# Fitting a minibinder to a response regulator's helical face

How can a small protein cover exposed aromatic and aliphatic side chains while accommodating the acidic residues scattered around them? That is the problem posed by this site on a response regulator from Nitrososphaerota, approached here with a helical 76-residue minibinder. Every structure and outcome below is computed, and nothing is measured.

Target sequence: MINSRILLVDDDIQFLEATEYMLRYENYDVITAKNGEEAIKKYKESKPDIVLMDLKMPVMNGYEAFFKIKKENPDAKIVFTSAYTINNEEFEKAKKTGLFGLLTKPFDLNELNSIIESKN

Starting binder: SREELRARLYIAKQLFMMFIAKKERTEEKLEEAEENGDDEEKIEKYKRLIATYQVYITQALEIIKENLAKLDALDQ

Predicted starting complex, target first:
Amino acid sequence: MINSRILLVDDDIQFLEATEYMLRYENYDVITAKNGEEAIKKYKESKPDIVLMDLKMPVMNGYEAFFKIKKENPDAKIVFTSAYTINNEEFEKAKKTGLFGLLTKPFDLNELNSIIESKN
Amino acid sequence: SREELRARLYIAKQLFMMFIAKKERTEEKLEEAEENGDDEEKIEKYKRLIATYQVYITQALEIIKENLAKLDALDQ
């Protein structure tokens, strides 16, 4: 009964806590990070099956973290999460680099499970 | 199984109550932030968090309803 390992990345500590509770309810193994630098470190340490990555974060934003992780781990499955409209060249570059998916906040467990269970 | 459904129902009820409490507390913080004239970024953060809690409250309620229906089906 071991489900996928998820690295959940967001600078909002309360969002991390709330979302972790919901993911753990679905029996996911959850690791959290509060910025892009921490996400890179924890990715290396835990090799999660999927990363849920917020785009707008201090220290290192989600685009920076995405490209750094993908450079070292081309098969990494990274899903962006965002409360904002995405309208820039970095998003297009991320898609060309193999972005796994996108979730608009707020999202529910059904949307999340659909993406996690998707192969492509 | 009946035991598994009851355990999951209990947890879903706990999540439901917890998120209601978190939403209410965050609504209080939002009201205080607006009255104090706090910066727009902080206010928007609270609004997004309230929206997140509401989505999870709704999801927990759906899960509760689904588990109750499954338990009723087992009793027939």

Each trial makes substitutions in the binder and is compared with the current lead, the best design so far.

## Target Tyr25 and the loop at Pro106

Binder Ala12 and Leu15 lie against target Tyr25, with Leu15 also on Tyr21. Binder Gln59 touches target Met22 and hydrogen-bonds to the Leu109 backbone. If I introduce alanine 12 to valine, leucine 15 to proline and glutamine 59 to glutamate, does binding go down?

Prediction: Yes, it drops sharply, and no reliable pose emerges. Proline probably disrupts the first helix, and glutamate cannot donate glutamine's hydrogen bond, but their effects are not separated.

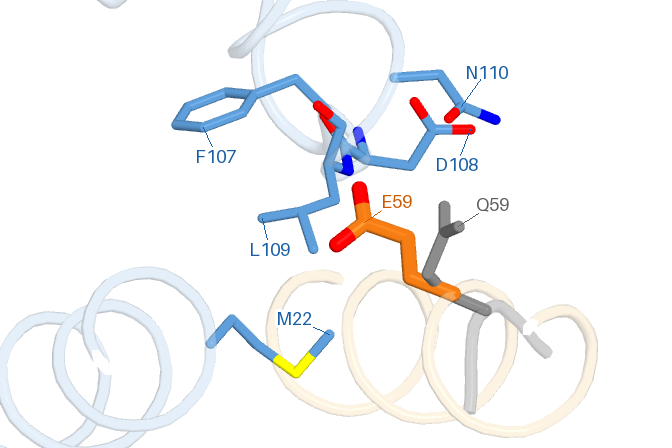
Glutamine 59 to glutamate, laid onto the earlier pose near target Met22, Asp108 and Leu109, with the old side chain gray, the new one orange and target residues blue. Each close-up shows one of several predicted models, with close polar atoms joined by dashes; a bond that most other predictions lack is treated as absent in the text.

Binder Asn67, in the second helix, only grazes target Tyr25. Is asparagine 67 to methionine a gain-of-affinity substitution?

Prediction: Yes, modelled affinity improves, and this becomes the current lead. Met67 makes no lasting target contact, so the interface does not explain the gain. Methionine may simply suit a helix better.

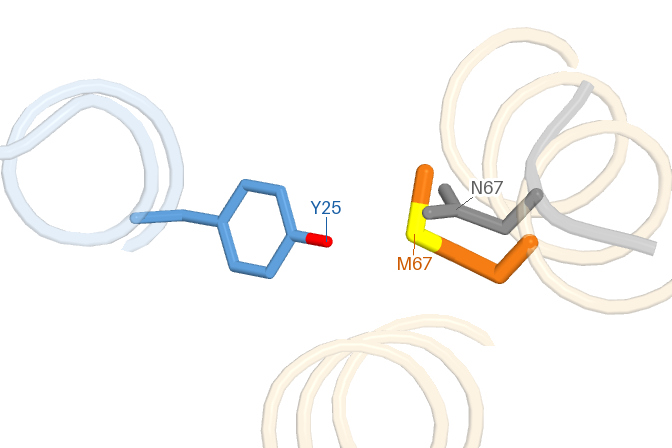
Asparagine 67 to methionine, beside target Tyr25.

Binder Ala51 brushes target Pro106. Would the alanine 51 to glutamate variant be preferred over the current lead?

Prediction: No, the lead is expected to bind better. Glu51 still only brushes Pro106, so it may bring charge toward a nonpolar ring without gaining a partner.

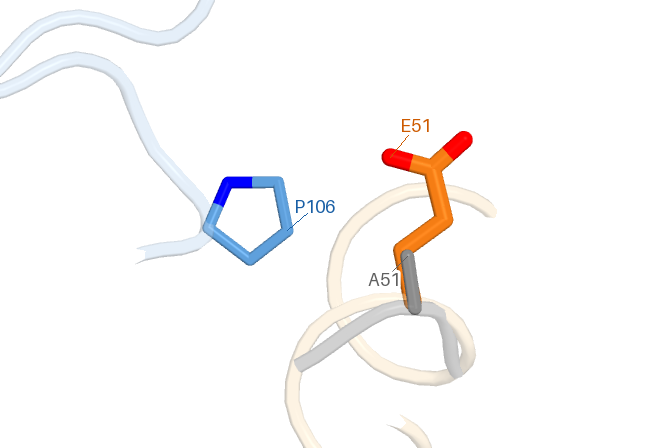
Alanine 51 to glutamate, beside target Pro106.

Binder Ala12 rests on target Tyr25. What outcome is expected from alanine 12 to phenylalanine?

Prediction: Binding is likely impaired. Phe12 reaches target Tyr25 and Glu26, but binder Arg8 and Ile63 stop packing against Tyr25, and Arg8's backbone loses its hydrogen bond there. The larger ring appears to crowd out its neighbours.

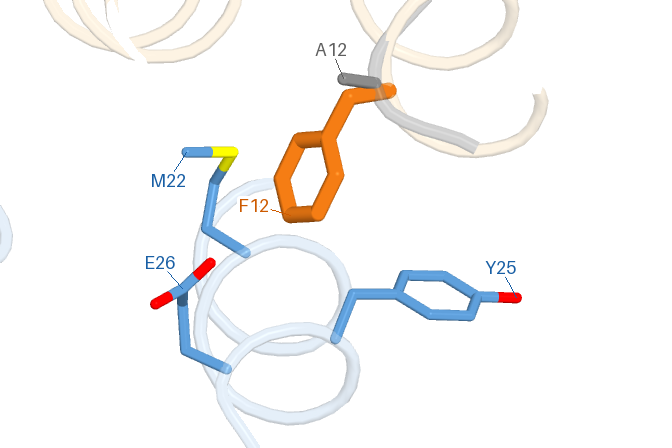
Alanine 12 to phenylalanine, with target Met22, Tyr25 and Glu26.

## The nonpolar face and its edges

Binder Ile11 sits on target Tyr25 and binder Met18 on Tyr21, while binder Glu62 has no regular partner. If I introduce isoleucine 11 to leucine, methionine 18 to leucine and glutamate 62 to arginine, does binding go down?

Prediction: No, computed binding goes up, and all three are carried forward. The leucines keep the tyrosine contacts, and Arg62 lightly touches target Asp108 and Asn110. Reversing the charge near an aspartate plausibly helps, though the leucines may contribute.

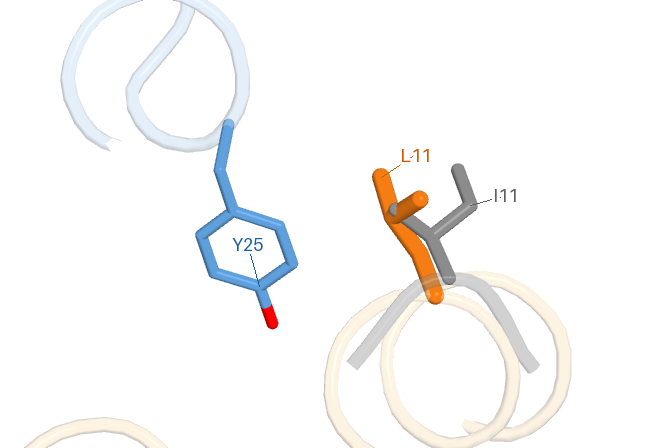
Isoleucine 11 to leucine, beside target Tyr25.

Binder Phe19 covers target Ala18 and Met22, and binder Thr52 meets Phe15. Binder Glu4 and Ala60 make no sustained contact. Is affinity gained from glutamate 4 to tyrosine, phenylalanine 19 to methionine, threonine 52 to valine and alanine 60 to leucine?

Prediction: Yes, modelled affinity improves, and all four join the current lead. Met19 keeps the same partners, Val52 adds target Pro106, and Tyr4 stays clear. Leu60 reaches target Met22 as binder Gln59 leaves it, and binder Leu49 gains target Phe15. Fuller nonpolar coverage is a likely reason.

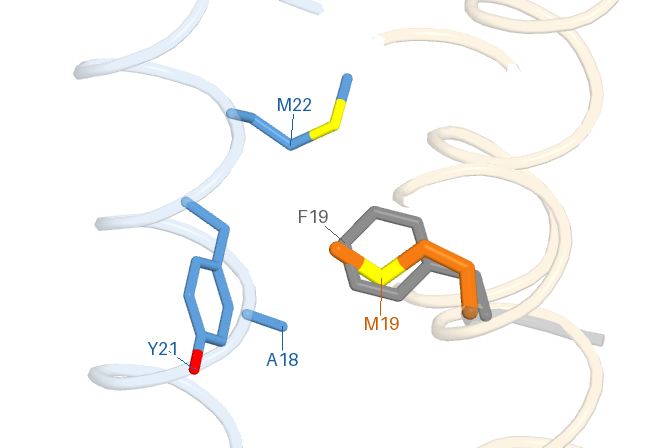
Phenylalanine 19 to methionine, with target Ala18, Tyr21 and Met22.

Binder Arg48 now lies against target Ala83 and Tyr84, binder Ile63 meets Tyr25, and binder Ile20 has no partner. Would a variant with isoleucine 20 to tyrosine, arginine 48 to alanine and isoleucine 63 to methionine be preferred?

Prediction: No, the current lead is expected to bind far better. Tyr20 finds no partner and Met63 keeps target Tyr25, but Ala48 loses the target loop. That loss is the likeliest cause, though not isolated.

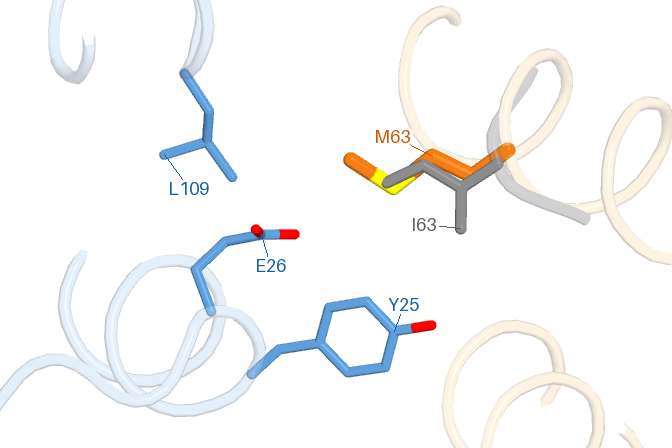
Isoleucine 63 to methionine, with target Tyr25, Glu26 and Leu109.

Binder Lys45 touches target Asp12, and binder Val52 spans Phe15 and Pro106. Binder Met67 now skims target Tyr25, while binder Asp72 makes no stable contact. What is expected from lysine 45 to arginine, valine 52 to threonine, methionine 67 to arginine and aspartate 72 to glutamate?

Prediction: Binding is likely comparable, so the current lead stays. Arg45 forms a salt bridge with target Asp11, while Thr52 gives up Pro106. Arg67 and Glu72 change little at the interface. The gain and loss may cancel, or both may be small.

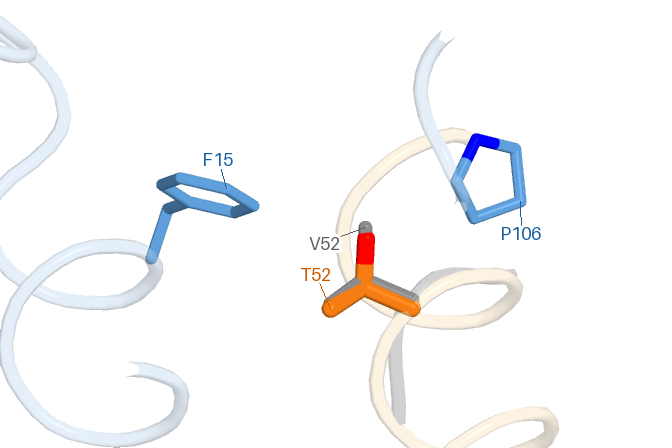
Valine 52 to threonine, with target Phe15 and Pro106.

Binder Met19 covers target Ala18 and Met22, with binder Lys45 and Val52 placed as before. If I introduce methionine 19 to phenylalanine, lysine 45 to arginine and valine 52 to threonine, does binding go down?

Prediction: No, computed binding holds steady, and the current lead remains. Phe19 adds target Tyr21, Arg45 again pairs with Asp11, and Thr52 loses Pro106. Binder Gln59 regains target Met22, while binder Leu49 loses Phe15. Undoing two earlier substitutions at no clear cost hints that Leu60 or Tyr4 mattered more, unless Arg45 compensates.

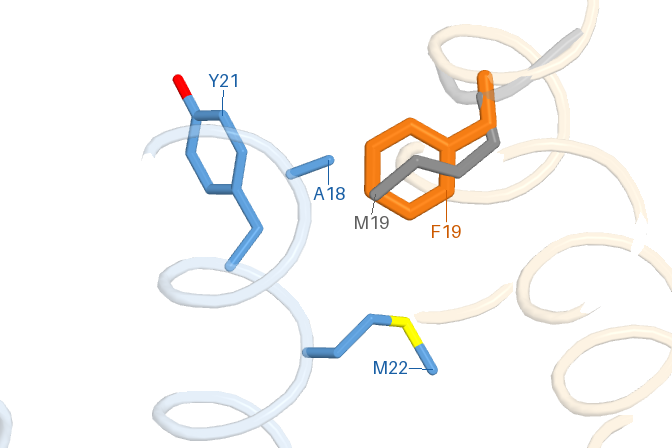
Methionine 19 to phenylalanine, with target Ala18, Tyr21 and Met22.

## Contacts along both binder helices

Binder Leu11 and Leu15 meet target Tyr25, and binder Arg48 meets Ala83 and Tyr84. Binder Gln59 lies on target Asp108 and bonds to the Leu109 backbone. Is affinity gained from leucine 11 to isoleucine, leucine 15 to methionine, arginine 48 to serine and glutamine 59 to asparagine?

Prediction: No, modelled affinity falls steeply, despite new contacts elsewhere. Ile11 and Met15 keep their partners, and Met15 adds target Met22. Ser48 and Asn59, however, only skim the target, and the Leu109 bond disappears. Both are probably too short.

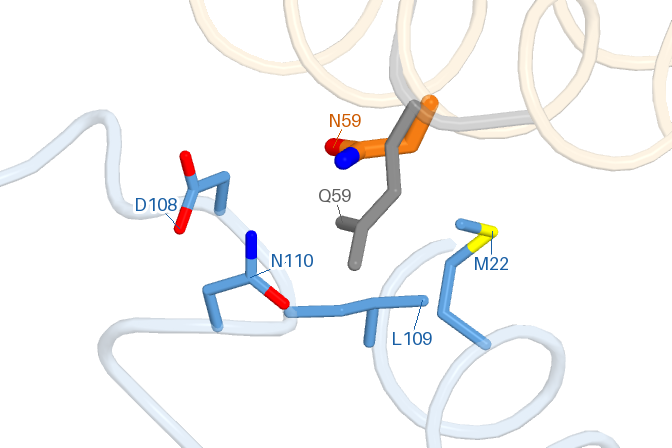
Glutamine 59 to asparagine, with target Met22, Asp108, Leu109 and Asn110.

Binder Met19 covers target Ala18 and Met22, binder Arg48 reaches Tyr84, and binder Val52 meets Phe15 and Pro106. Would a variant with methionine 19 to glutamate, arginine 48 to serine and valine 52 to isoleucine be preferred?

Prediction: No, the current lead is expected to bind much better, and the variant has no dependable pose. Charge on a nonpolar patch and a shortened residue 48 are both plausible causes.

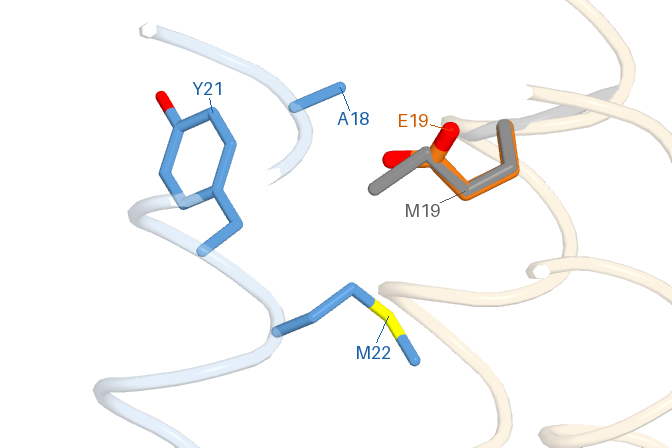
Methionine 19 to glutamate, laid onto the earlier pose near target Ala18, Tyr21 and Met22.

Binder Lys45 touches target Asp12, binder Tyr53 covers Ala18, and binder Gln59 bonds to Leu109. What is expected from lysine 45 to histidine, tyrosine 53 to glutamate and glutamine 59 to valine?

Prediction: Binding is likely much impaired, and the pose shifts. His45 hydrogen-bonds to target Tyr84, Glu53 meets Phe15, and Val59 meets Met22. Binder Arg8 moves from target Tyr25 to Tyr21. Losing both the aromatic ring and the Leu109 bond may let the binder slide.

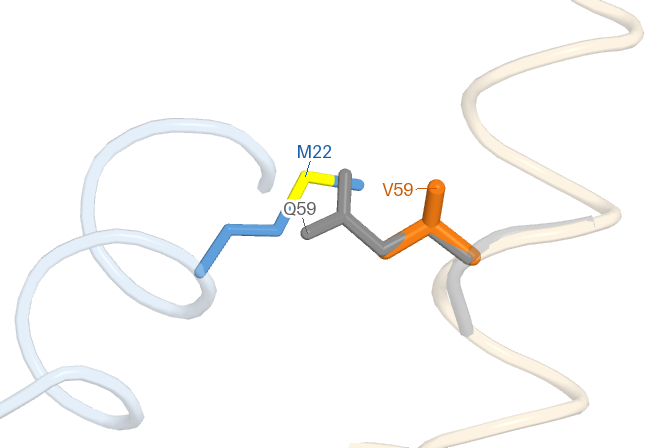
Glutamine 59 to valine near target Met22, with the old binder laid onto the new pose.

Binder Leu11 rests on target Tyr25, binder Met19 on Ala18 and Met22, and binder Arg62 grazes Asp108. If I introduce leucine 11 to glycine, methionine 19 to lysine and arginine 62 to alanine, does binding go down?

Prediction: Yes, computed binding drops heavily, with no credible pose. Glycine removes a packing side chain and may loosen the helix, while lysine again puts charge at position 19. No single cause is established.

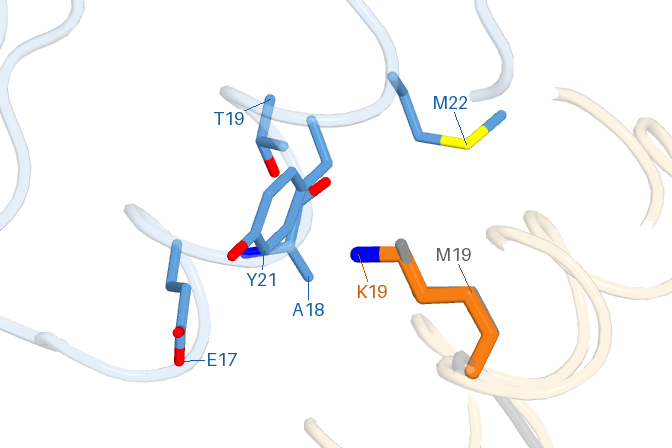
Methionine 19 to lysine, laid onto the earlier pose near target Glu17, Ala18, Tyr21 and Met22.

Binder Leu15 spans target Tyr21 and Tyr25, and binder Lys22 forms a salt bridge with Glu17. Binder Ala51 brushes target Pro106, and binder Gln59 bonds to Leu109. Is affinity gained from leucine 15 to serine, lysine 22 to isoleucine, alanine 51 to serine and glutamine 59 to serine?

Prediction: No, modelled affinity is greatly reduced, and the binder cannot be placed with confidence. Nonpolar packing, a salt bridge and a hydrogen bond are probably sacrificed together.

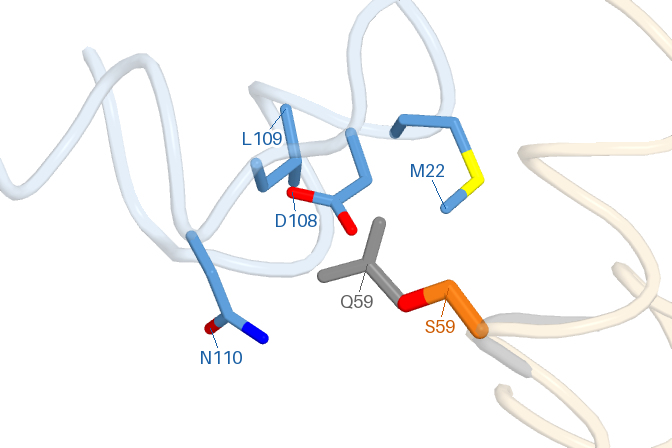
Glutamine 59 to serine, laid onto the earlier pose near target Met22, Asp108 and Leu109.

## Beside target Asp108 and Ala18

Binder Arg62 makes only glancing contact with target Asp108. Would the arginine 62 to alanine variant be preferred?

Prediction: No, the current lead is expected to bind better. Ala62 loses touch with the target, and binder Gln59 loses its bond to target Leu109. Arginine may attract the acidic loop and help hold the glutamine in place.

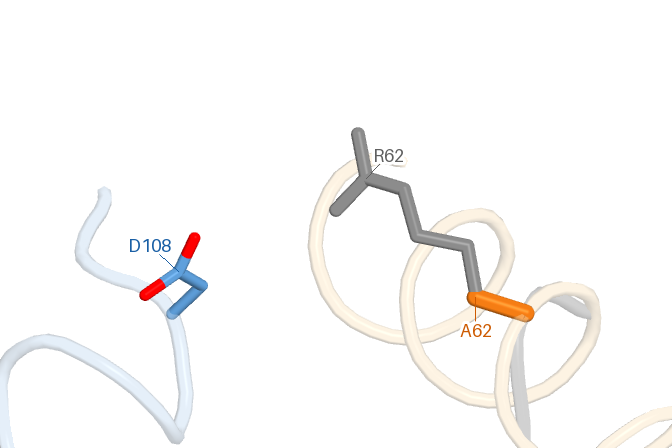
Arginine 62 to alanine, beside target Asp108.

Binder Tyr53 covers target Ala18. What is expected from tyrosine 53 to glutamate alone?

Prediction: Binding is likely severely impaired. Glu53 makes no lasting contact, and new contacts from binder Leu15 and Lys22 do not compensate. The ring probably shields a nonpolar spot that a carboxylate suits poorly, near acidic target Glu17.

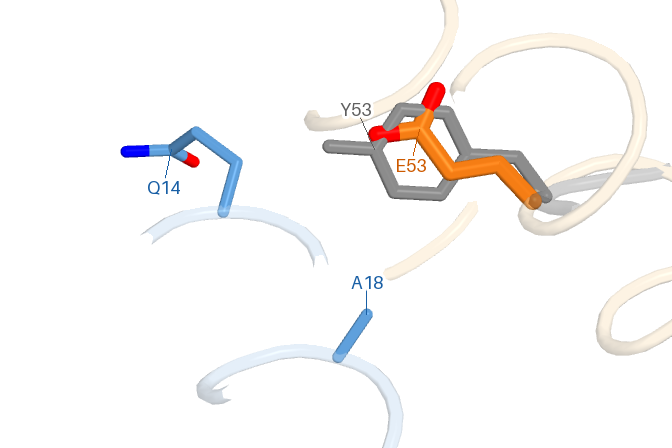
Tyrosine 53 to glutamate, with target Gln14 and Ala18.

## What does this target want from a binder?

The best design keeps Tyr4, Leu11, Leu18, Met19, Val52, Leu60, Arg62 and Met67. It is predicted to bind far better than the start, with a confidently modelled interface.

Final binder: SREYLRARLYLAKQLFMLMIAKKERTEEKLEEAEENGDDEEKIEKYKRLIAVYQVYITQLLRIIKEMLAKLDALDQ

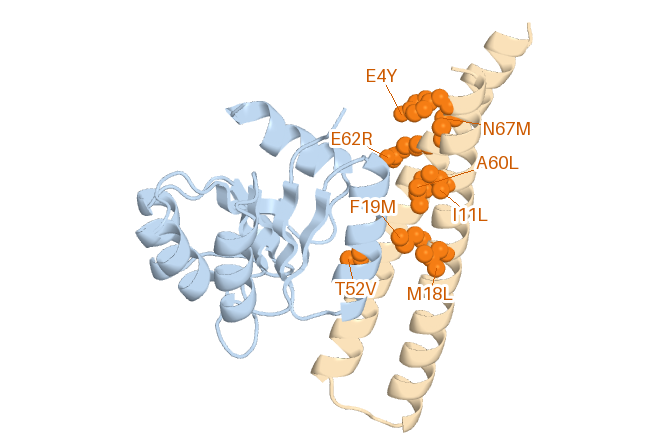
The final complex, with the target pale blue, the binder pale orange and side chains that differ from the start as orange spheres.

The predictions favor nonpolar cover for target Tyr21 and Tyr25 from binder positions 11, 15, 18 and 63, with a small residue at 12 leaving room for Arg8. Over target Ala18 and Met22, they favor methionine or phenylalanine at binder position 19, Tyr53 and Leu60. Binder Tyr56 also packs here and hydrogen-bonds to target Thr19, though it is never varied. Valine or threonine at binder position 52 serves target Phe15.

Around the edge, they favor long polar side chains: binder Arg48 against target Tyr84, Gln59 at the Leu109 backbone, Arg62 near Asp108, and Lys22 paired with Glu17.

Single substitutions argue against phenylalanine at binder position 12, glutamate at 51 or 53, and alanine at 62. Combined substitutions suggest, less directly, avoiding charge at 19, proline or serine at 15, glycine at 11, a short residue at 48 and any of the tested replacements for Gln59.